# Designing a minibinder against a YbaB/EbfC nucleoid-associated protein

The chemical problem at this site is that oily side chains and acidic groups lie close together, so a binder has to cover nonpolar surface while accommodating the charges around it. The target is a nucleoid-associated protein of the YbaB/EbfC family from unclassified Spirochaetota. All structures and binding effects described here are inferred by computation rather than observed.

Target sequence: MKMNPLDLLKNLNIEELKKKSDEMVSRLKEITVTGEAGSGFVKVTINGEFTIISIEYEDNDFIRNDIPTFRDLIILAQNDAVAKMRQEIQRKFSTNLIPGLF

Starting binder sequence: SEREAARELIRRSSENGADPELRELARELLRLLRERGERFPLAARVGRRLFEIAAERLEAGEGVPAVRRIARRAVEVVRDA

Structure prediction before any mutation:
Amino acid sequence: MKMNPLDLLKNLNIEELKKKSDEMVSRLKEITVTGEAGSGFVKVTINGEFTIISIEYEDNDFIRNDIPTFRDLIILAQNDAVAKMRQEIQRKFSTNLIPGLF
Amino acid sequence: SEREAARELIRRSSENGADPELRELARELLRLLRERGERFPLAARVGRRLFEIAAERLEAGEGVPAVRRIARRAVEVVRDA
Repeated sequence: MKMNPLDLLKNLNIEELKKKSDEMVSRLKEITVTGEAGSGFVKVTINGEFTIISIEYEDNDFIRNDIPTFRDLIILAQNDAVAKMRQEIQRKFSTNLIPGLF
Repeated sequence: SEREAARELIRRSSENGADPELRELARELLRLLRERGERFPLAARVGRRLFEIAAERLEAGEGVPAVRRIARRAVEVVRDA
């Protein structure tokens, strides 16, 4: 017999649930990925809370003279970082969506 | 001007003695822009502009290895979108 969400909560004490939640948050903060655009022309590093840690780029004269292209490269790198982070979170947490848990 | 830059690089790729990798990169970029450009307009804009920069530098006499690097990144931006 599969337990419904309420029965699942009864089998976990509140302290155990809180401990698991704290561990999850701590693990998220420590995960980082780096997204790229143009094979590293621009790199954006984010953590598991999707906070930007750094933006790195090749310093060259055409970037300094084409701000809209530089902006677009940053956006592309950030989008890549977000996609990679979603995959990394799924991999590290081995998350299966349990019907009814949310 | 992105169409003009793309045409110029393709024209040079069709000439005898043109760098083979630049020619292949030009063809690949045009294919990718046709196939993916409407789905990924930001990547297409960046790819076209990087390719235009490569063509401009080639016209200005910059060495082929440096131009090739820029052209390859143009392709990668659109391909990896």

The 81-residue binder meets the target through its third and fourth helices. Substitutions always refer to the binder, and each design is compared with the parent, the best design up to that point.

Design 1. Carrying Arg49Glu, the binder is probably much weaker than the parent. Arg49, on helix 3, forms a salt bridge with target Asp66 and rests against target Thr69, whereas the variant has no reliable docked structure. The charge reversal likely turns attraction to Asp66 into repulsion.

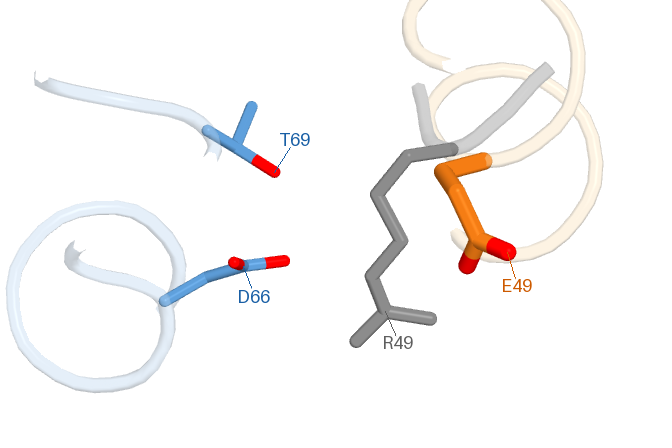
Arg49Glu overlaid on the parent's pose near target Asp66 and Thr69, with the old side chain in gray, the new one in orange and target residues in blue. Each close-up shows one of several predicted models, with close polar atoms joined by dashes; the description keeps to bonds found in a majority of the models.

Design 2. In the variant with Leu42Val and Arg57Ala, predicted recognition of the target is poorer than in the parent. On helix 3, Leu42 lies against target Asp72, Ile75 and Leu76, and Arg57 pairs with target Asp61. Valine has less reach and alanine has no charge, so either could be responsible. The variant's placement is uncertain.

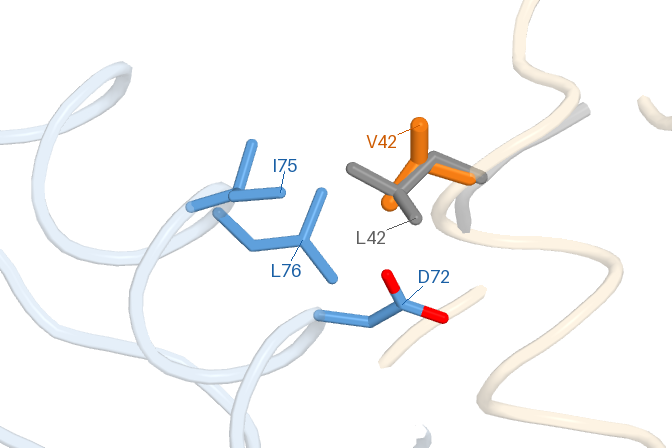
Leu42Val with target Asp72, Ile75 and Leu76.

Design 3. The computed effect of Ile70Leu on binding is neutral. Neither isomer makes a lasting target contact from this helix 4 position, and contacts elsewhere shift only modestly. Rearranging the same four carbons apparently offers the target nothing new, and the parent is retained.

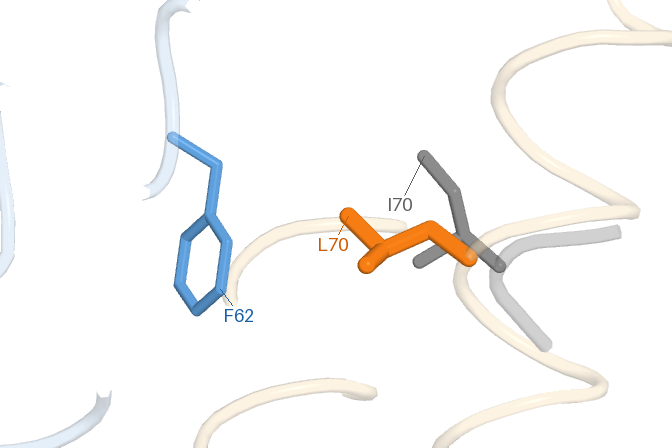
Ile70Leu near target Phe62.

Design 4. Arg73Glu is probably a looser binder than the parent. Arg73, on helix 4, touches target Gly38 and Phe41 and forms a salt bridge with target Glu58. The variant cannot be placed with confidence. A carboxylate is plausibly unwelcome beside both an aromatic ring and another acid.

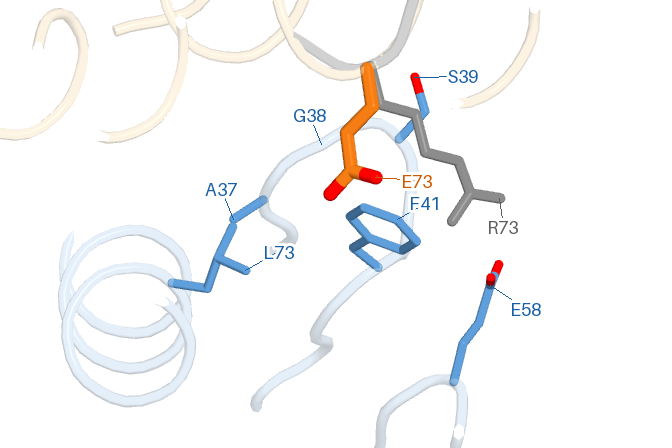
Arg73Glu overlaid on the parent's pose near target Gly38, Phe41 and Glu58.

Design 5. The Val77Phe variant is predicted to bind far less strongly than the parent. Val77, on helix 4, only grazes target Gly38, Leu73 and Leu76, and with phenylalanine no dependable complex emerges. The gap may be too small for a ring, which would push the surfaces apart.

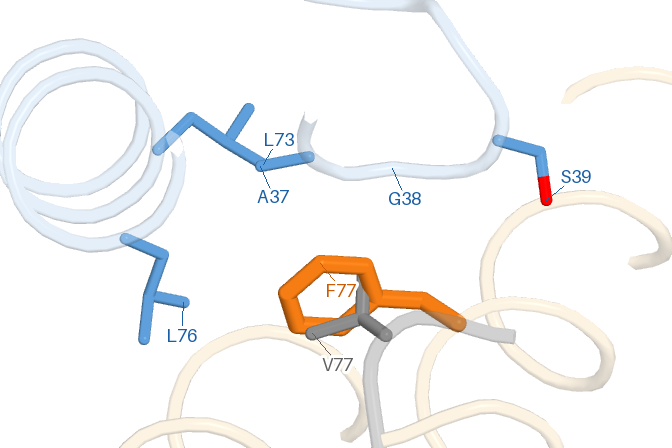
Val77Phe with target Gly38, Leu73 and Leu76.

Design 6. With Glu76Gln and Asp80Glu, the binder is probably stronger than the parent. On helix 4, Glu76 hydrogen-bonds to target Ser39, while Gln76 simply rests against it. Asp80 has no persistent contact, but the longer Glu80 just reaches the target stretch from Glu36 to Ser39. Added reach or the removal of a charge may help, though these light contacts do not settle which. Both substitutions are carried forward.

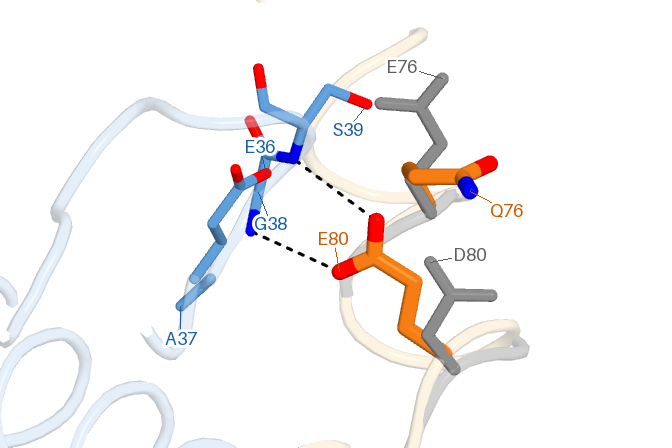
Glu76Gln and Asp80Glu beside target Glu36, Ala37, Gly38 and Ser39.

Design 7. In the variant with Ala43Leu and Val46His, modelled recognition is far poorer than in the parent. On helix 3, Ala43 brushes target Leu76, and Val46 nestles against target Asp72, Leu73 and Leu76. Both replacements are larger, and no convincing binding mode remains. Crowding is a likely cause, but it cannot be assigned to either one.

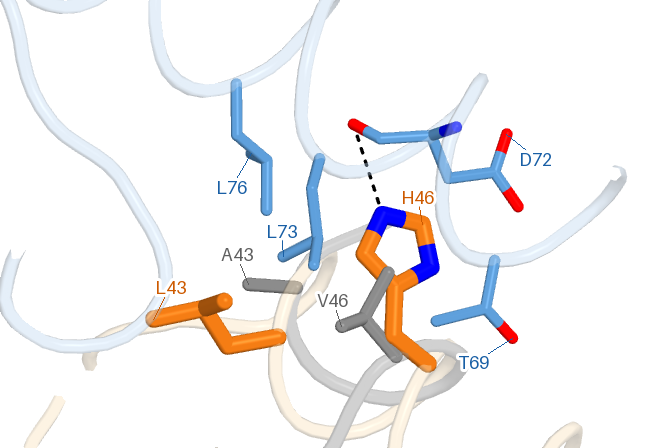
Val46His and Ala43Leu with target Thr69, Asp72, Leu73 and Leu76.

Design 8. The predicted effect of Val46Lys with Arg73Asn is strongly negative. Lysine puts a long, charged chain where valine meets the two target leucines. Asparagine shortens a side chain that touches target Phe41, pairs with Glu58 and, in this parent, hydrogen-bonds to the Gly38 backbone. The complex is poorly defined, and the two effects cannot be separated.

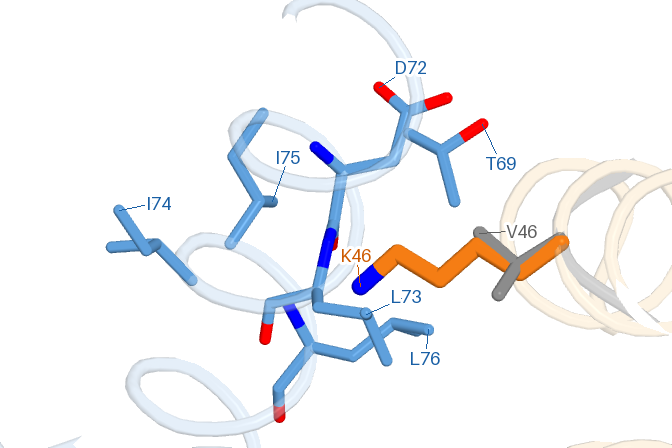
Val46Lys overlaid on the parent's pose near target Asp72, Leu73 and Leu76.

Design 9. Leu42Pro is probably much looser than the parent. Leucine covers target Asp72, Ile75 and Leu76, while the proline variant finds no settled position. Proline has little reach and lacks a backbone NH, so it may both remove packing and disturb helix 3.

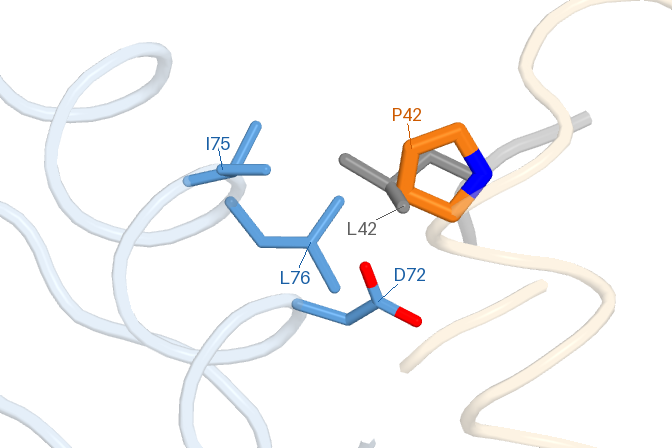
Leu42Pro with target Asp72, Ile75 and Leu76.

Design 10. The variant with Leu42Glu and Arg45Ala is expected to bind far less strongly than the parent. Glutamate brings an acid to the patch formed by target Asp72, Ile75 and Leu76, while alanine removes the helix 3 salt bridge from Arg45 to that same Asp72. Either could disfavor the interface, which is no longer reliably modelled.

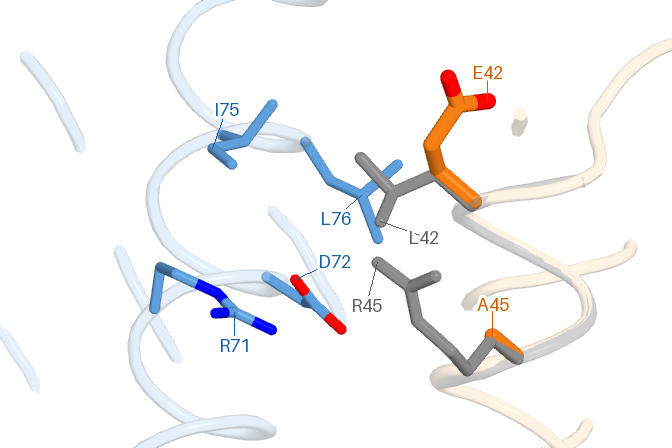
Leu42Glu and Arg45Ala overlaid on the parent's pose near target Arg71, Asp72, Ile75 and Leu76.

Design 11. Carrying Val46Trp and Ile53Lys, the binder is probably far weaker than the parent. Tryptophan is much bulkier than the valine facing target Leu73 and Leu76, and lysine replaces a nonpolar helix 3 contact with target Phe62. No trustworthy arrangement results, perhaps through crowding, a buried charge, or both.

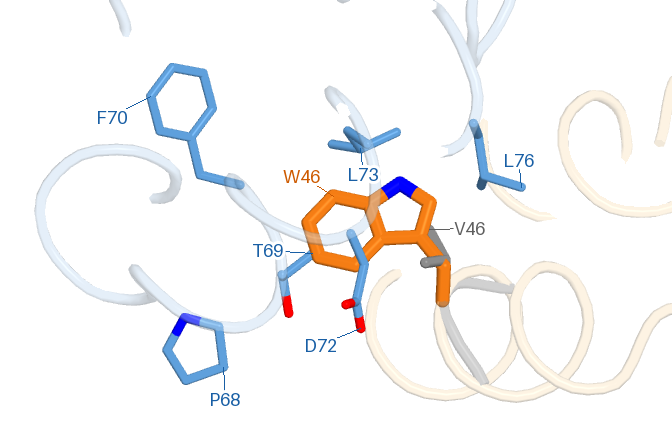
Val46Trp overlaid on the parent's pose near target Thr69, Asp72, Leu73 and Leu76.

Design 12. In the variant with Arg45Glu and Gln76His, computed recognition is much poorer than in the parent. Arg45 sits near the like charge of target Arg71 but pairs with target Asp72, and Gln76 lies on target Ser39. The variant's docking is unresolved. Repulsion from Asp72 may outweigh any attraction to Arg71, although the histidine could also contribute.

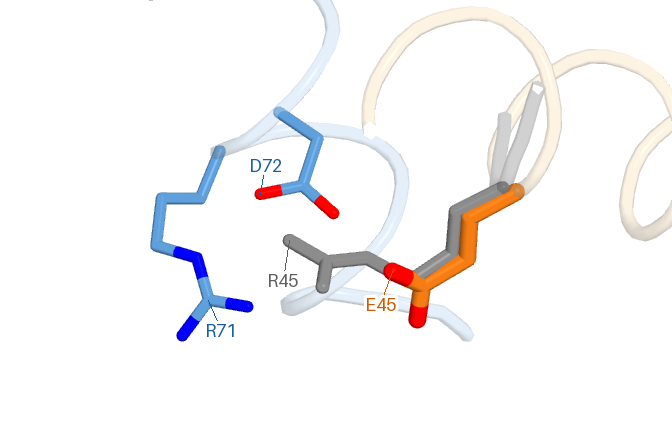
Arg45Glu with target Arg71 and Asp72.

Design 13. The predicted effect of Ile70Phe is strongly positive. Isoleucine has no stable target contact, whereas phenylalanine fits against target Phe41, Asn60, Phe62 and Ile63. The ring appears to fill a largely nonpolar hollow that neither isoleucine nor leucine spans. Elsewhere, binder Leu50 gains contact with target Thr69 as Arg49 loses it, Arg57 hydrogen-bonds to the backbone of target Asp61, and binder Glu62 comes near that same acid. This design becomes the parent.

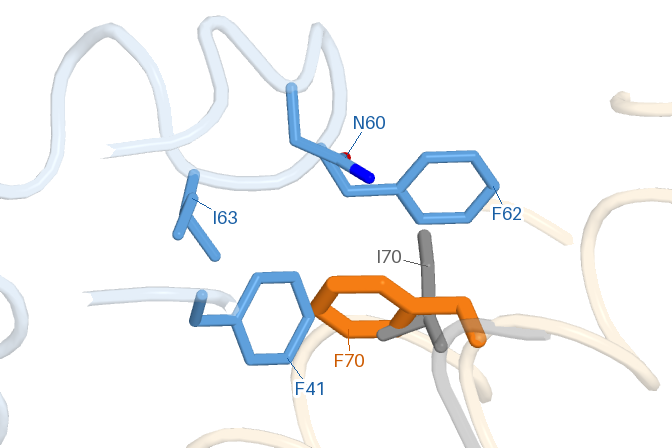
Ile70Phe with target Phe41, Asn60, Phe62 and Ile63.

Design 14. Val46Thr is probably indistinguishable from the parent in binding. Threonine keeps valine's contacts with target Asp72, Leu73 and Leu76. The two side chains share a small, branched shape, which suggests that fit matters here and that a hydroxyl is tolerated. Valine stays.

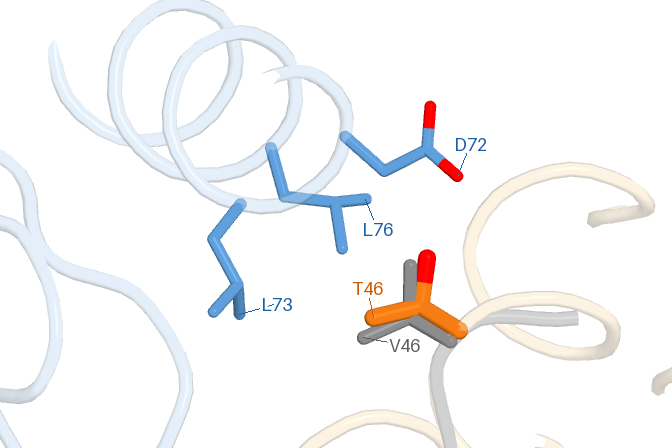
Val46Thr with target Asp72, Leu73 and Leu76.

Design 15. The variant with Asn16Asp and Gln76Glu is predicted to bind about as strongly as the parent. Position 16, on helix 1, does not engage the target, and either residue at 76 only skims target Ser39. Binder Leu50 loses its contact with target Thr69 at no evident cost. The charge at 76 seems unimportant in this parent, and neither substitution is kept.

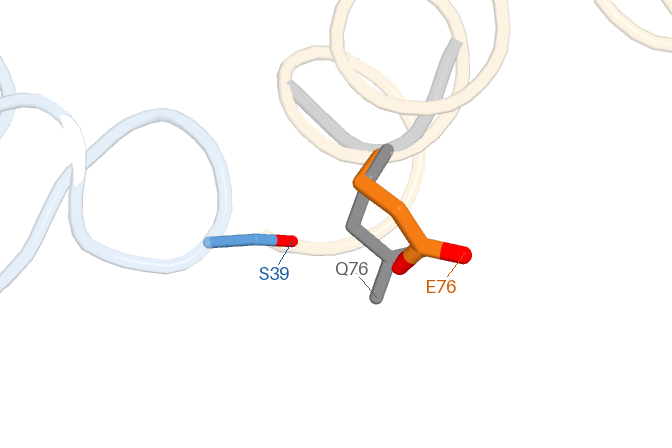
Gln76Glu beside target Ser39.

Design 16. With Ala60Glu and Val64Ile, the binder is probably no different in strength from the parent. These positions, on helices 3 and 4, make no sustained target contact before or after, which likely explains the result. Binder Arg49 regains contact with target Thr69, but the parent is unchanged.

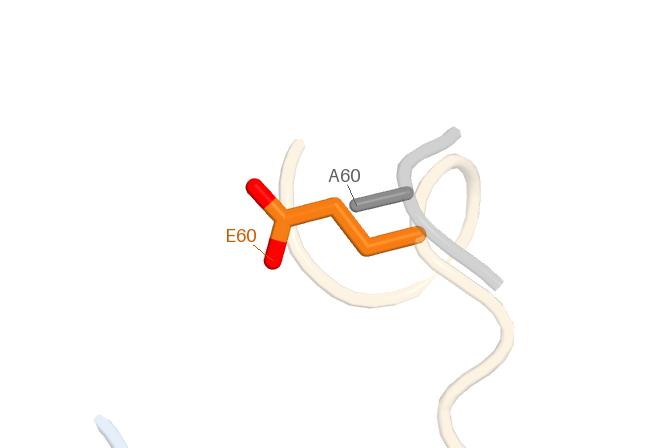
Ala60Glu, with no target residue close enough to be drawn.

Design 17. In the variant with Ser14Ala and Arg73Val, predicted recognition is improved over the parent. Position 14, on helix 1, stays clear of the target. Val73 keeps the contact with target Phe41 but gives up arginine's salt bridge to Glu58 and its hydrogen bonds to the Gly38 and Ser39 backbone. Binder Glu62 also no longer sits close to target Asp61. A compact nonpolar group may suit Phe41 better, or alanine may stabilize helix 1; the two are not tested apart. Both are carried forward.

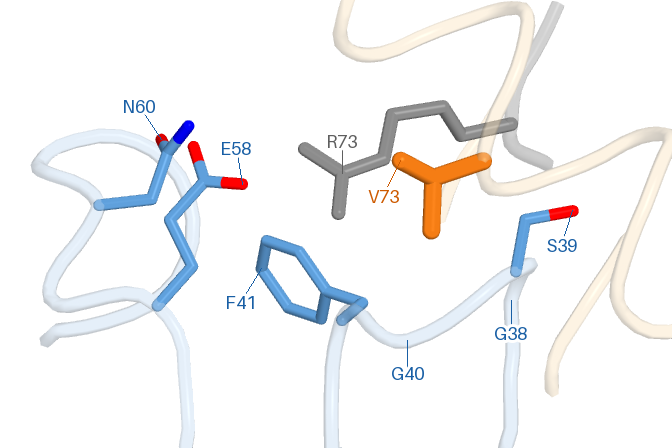
Arg73Val with target Gly38, Ser39, Phe41 and Glu58.

Design 18. The computed effect of Leu42Glu with Phe70Ile is strongly negative. Glu42 still lies against target Asp72, Ile75 and Leu76, but brings a charge that suits them poorly. Ile70 touches only target Phe62, losing Phe41, Asn60 and Ile63. Binder Glu62, Ala66 and Val67 also leave Phe62, while Leu50 reaches it and Arg69 meets Phe41. Design 13 suggests that losing the ring is costly, though the share due to Glu42 is unknown.

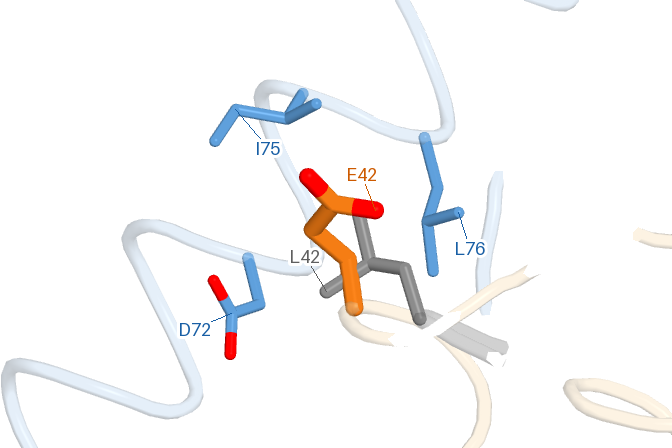
Leu42Glu with target Asp72, Ile75 and Leu76.

The best design overall is design 17, which is predicted to bind far better than the starting binder and has a confidently modelled interface. It carries Ser14Ala, Ile70Phe, Arg73Val, Glu76Gln and Asp80Glu.

Final binder sequence: SEREAARELIRRSAENGADPELRELARELLRLLRERGERFPLAARVGRRLFEIAAERLEAGEGVPAVRRFARVAVQVVREA

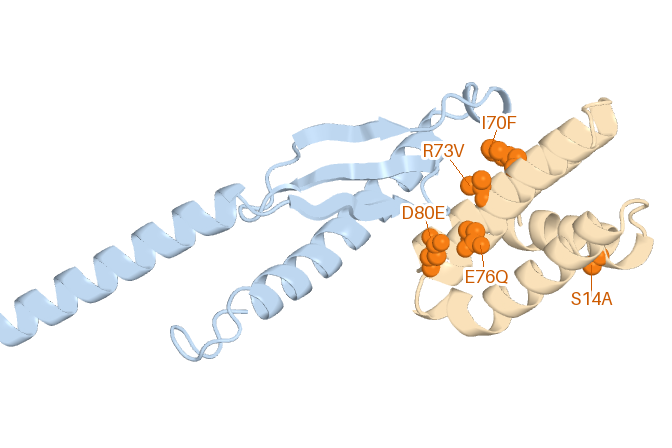
The final complex, with the target in pale blue, the binder in pale orange and side chains that differ from the start as orange spheres.

Against this target, the predictions most clearly favor an aromatic ring at binder position 70, set among target Phe41, Phe62 and Ile63. Binder Ile53, Ala66 and Val67 add nonpolar cover for Phe62, and Val73 does so for Phe41. Along the target helix bearing Leu73, Ile75 and Leu76, they favor leucine at binder position 42 and a small branched residue, valine or threonine, at 46, with Leu50 alongside.

Around this core, the favored designs keep binder Arg45, Arg49 and Arg57 opposite target Asp72, Asp66 and Asp61, although only Arg49 is tested alone. Polar residues at binder positions 76 and 80 hydrogen-bond to target Ser39 in the final model.

The predictions argue against acids at binder positions 49 and 73, proline at 42 and a bulky ring at 77. Evidence from paired substitutions also cautions against acids at 42 and 45, larger side chains at 43 and 46, and lysine at 53.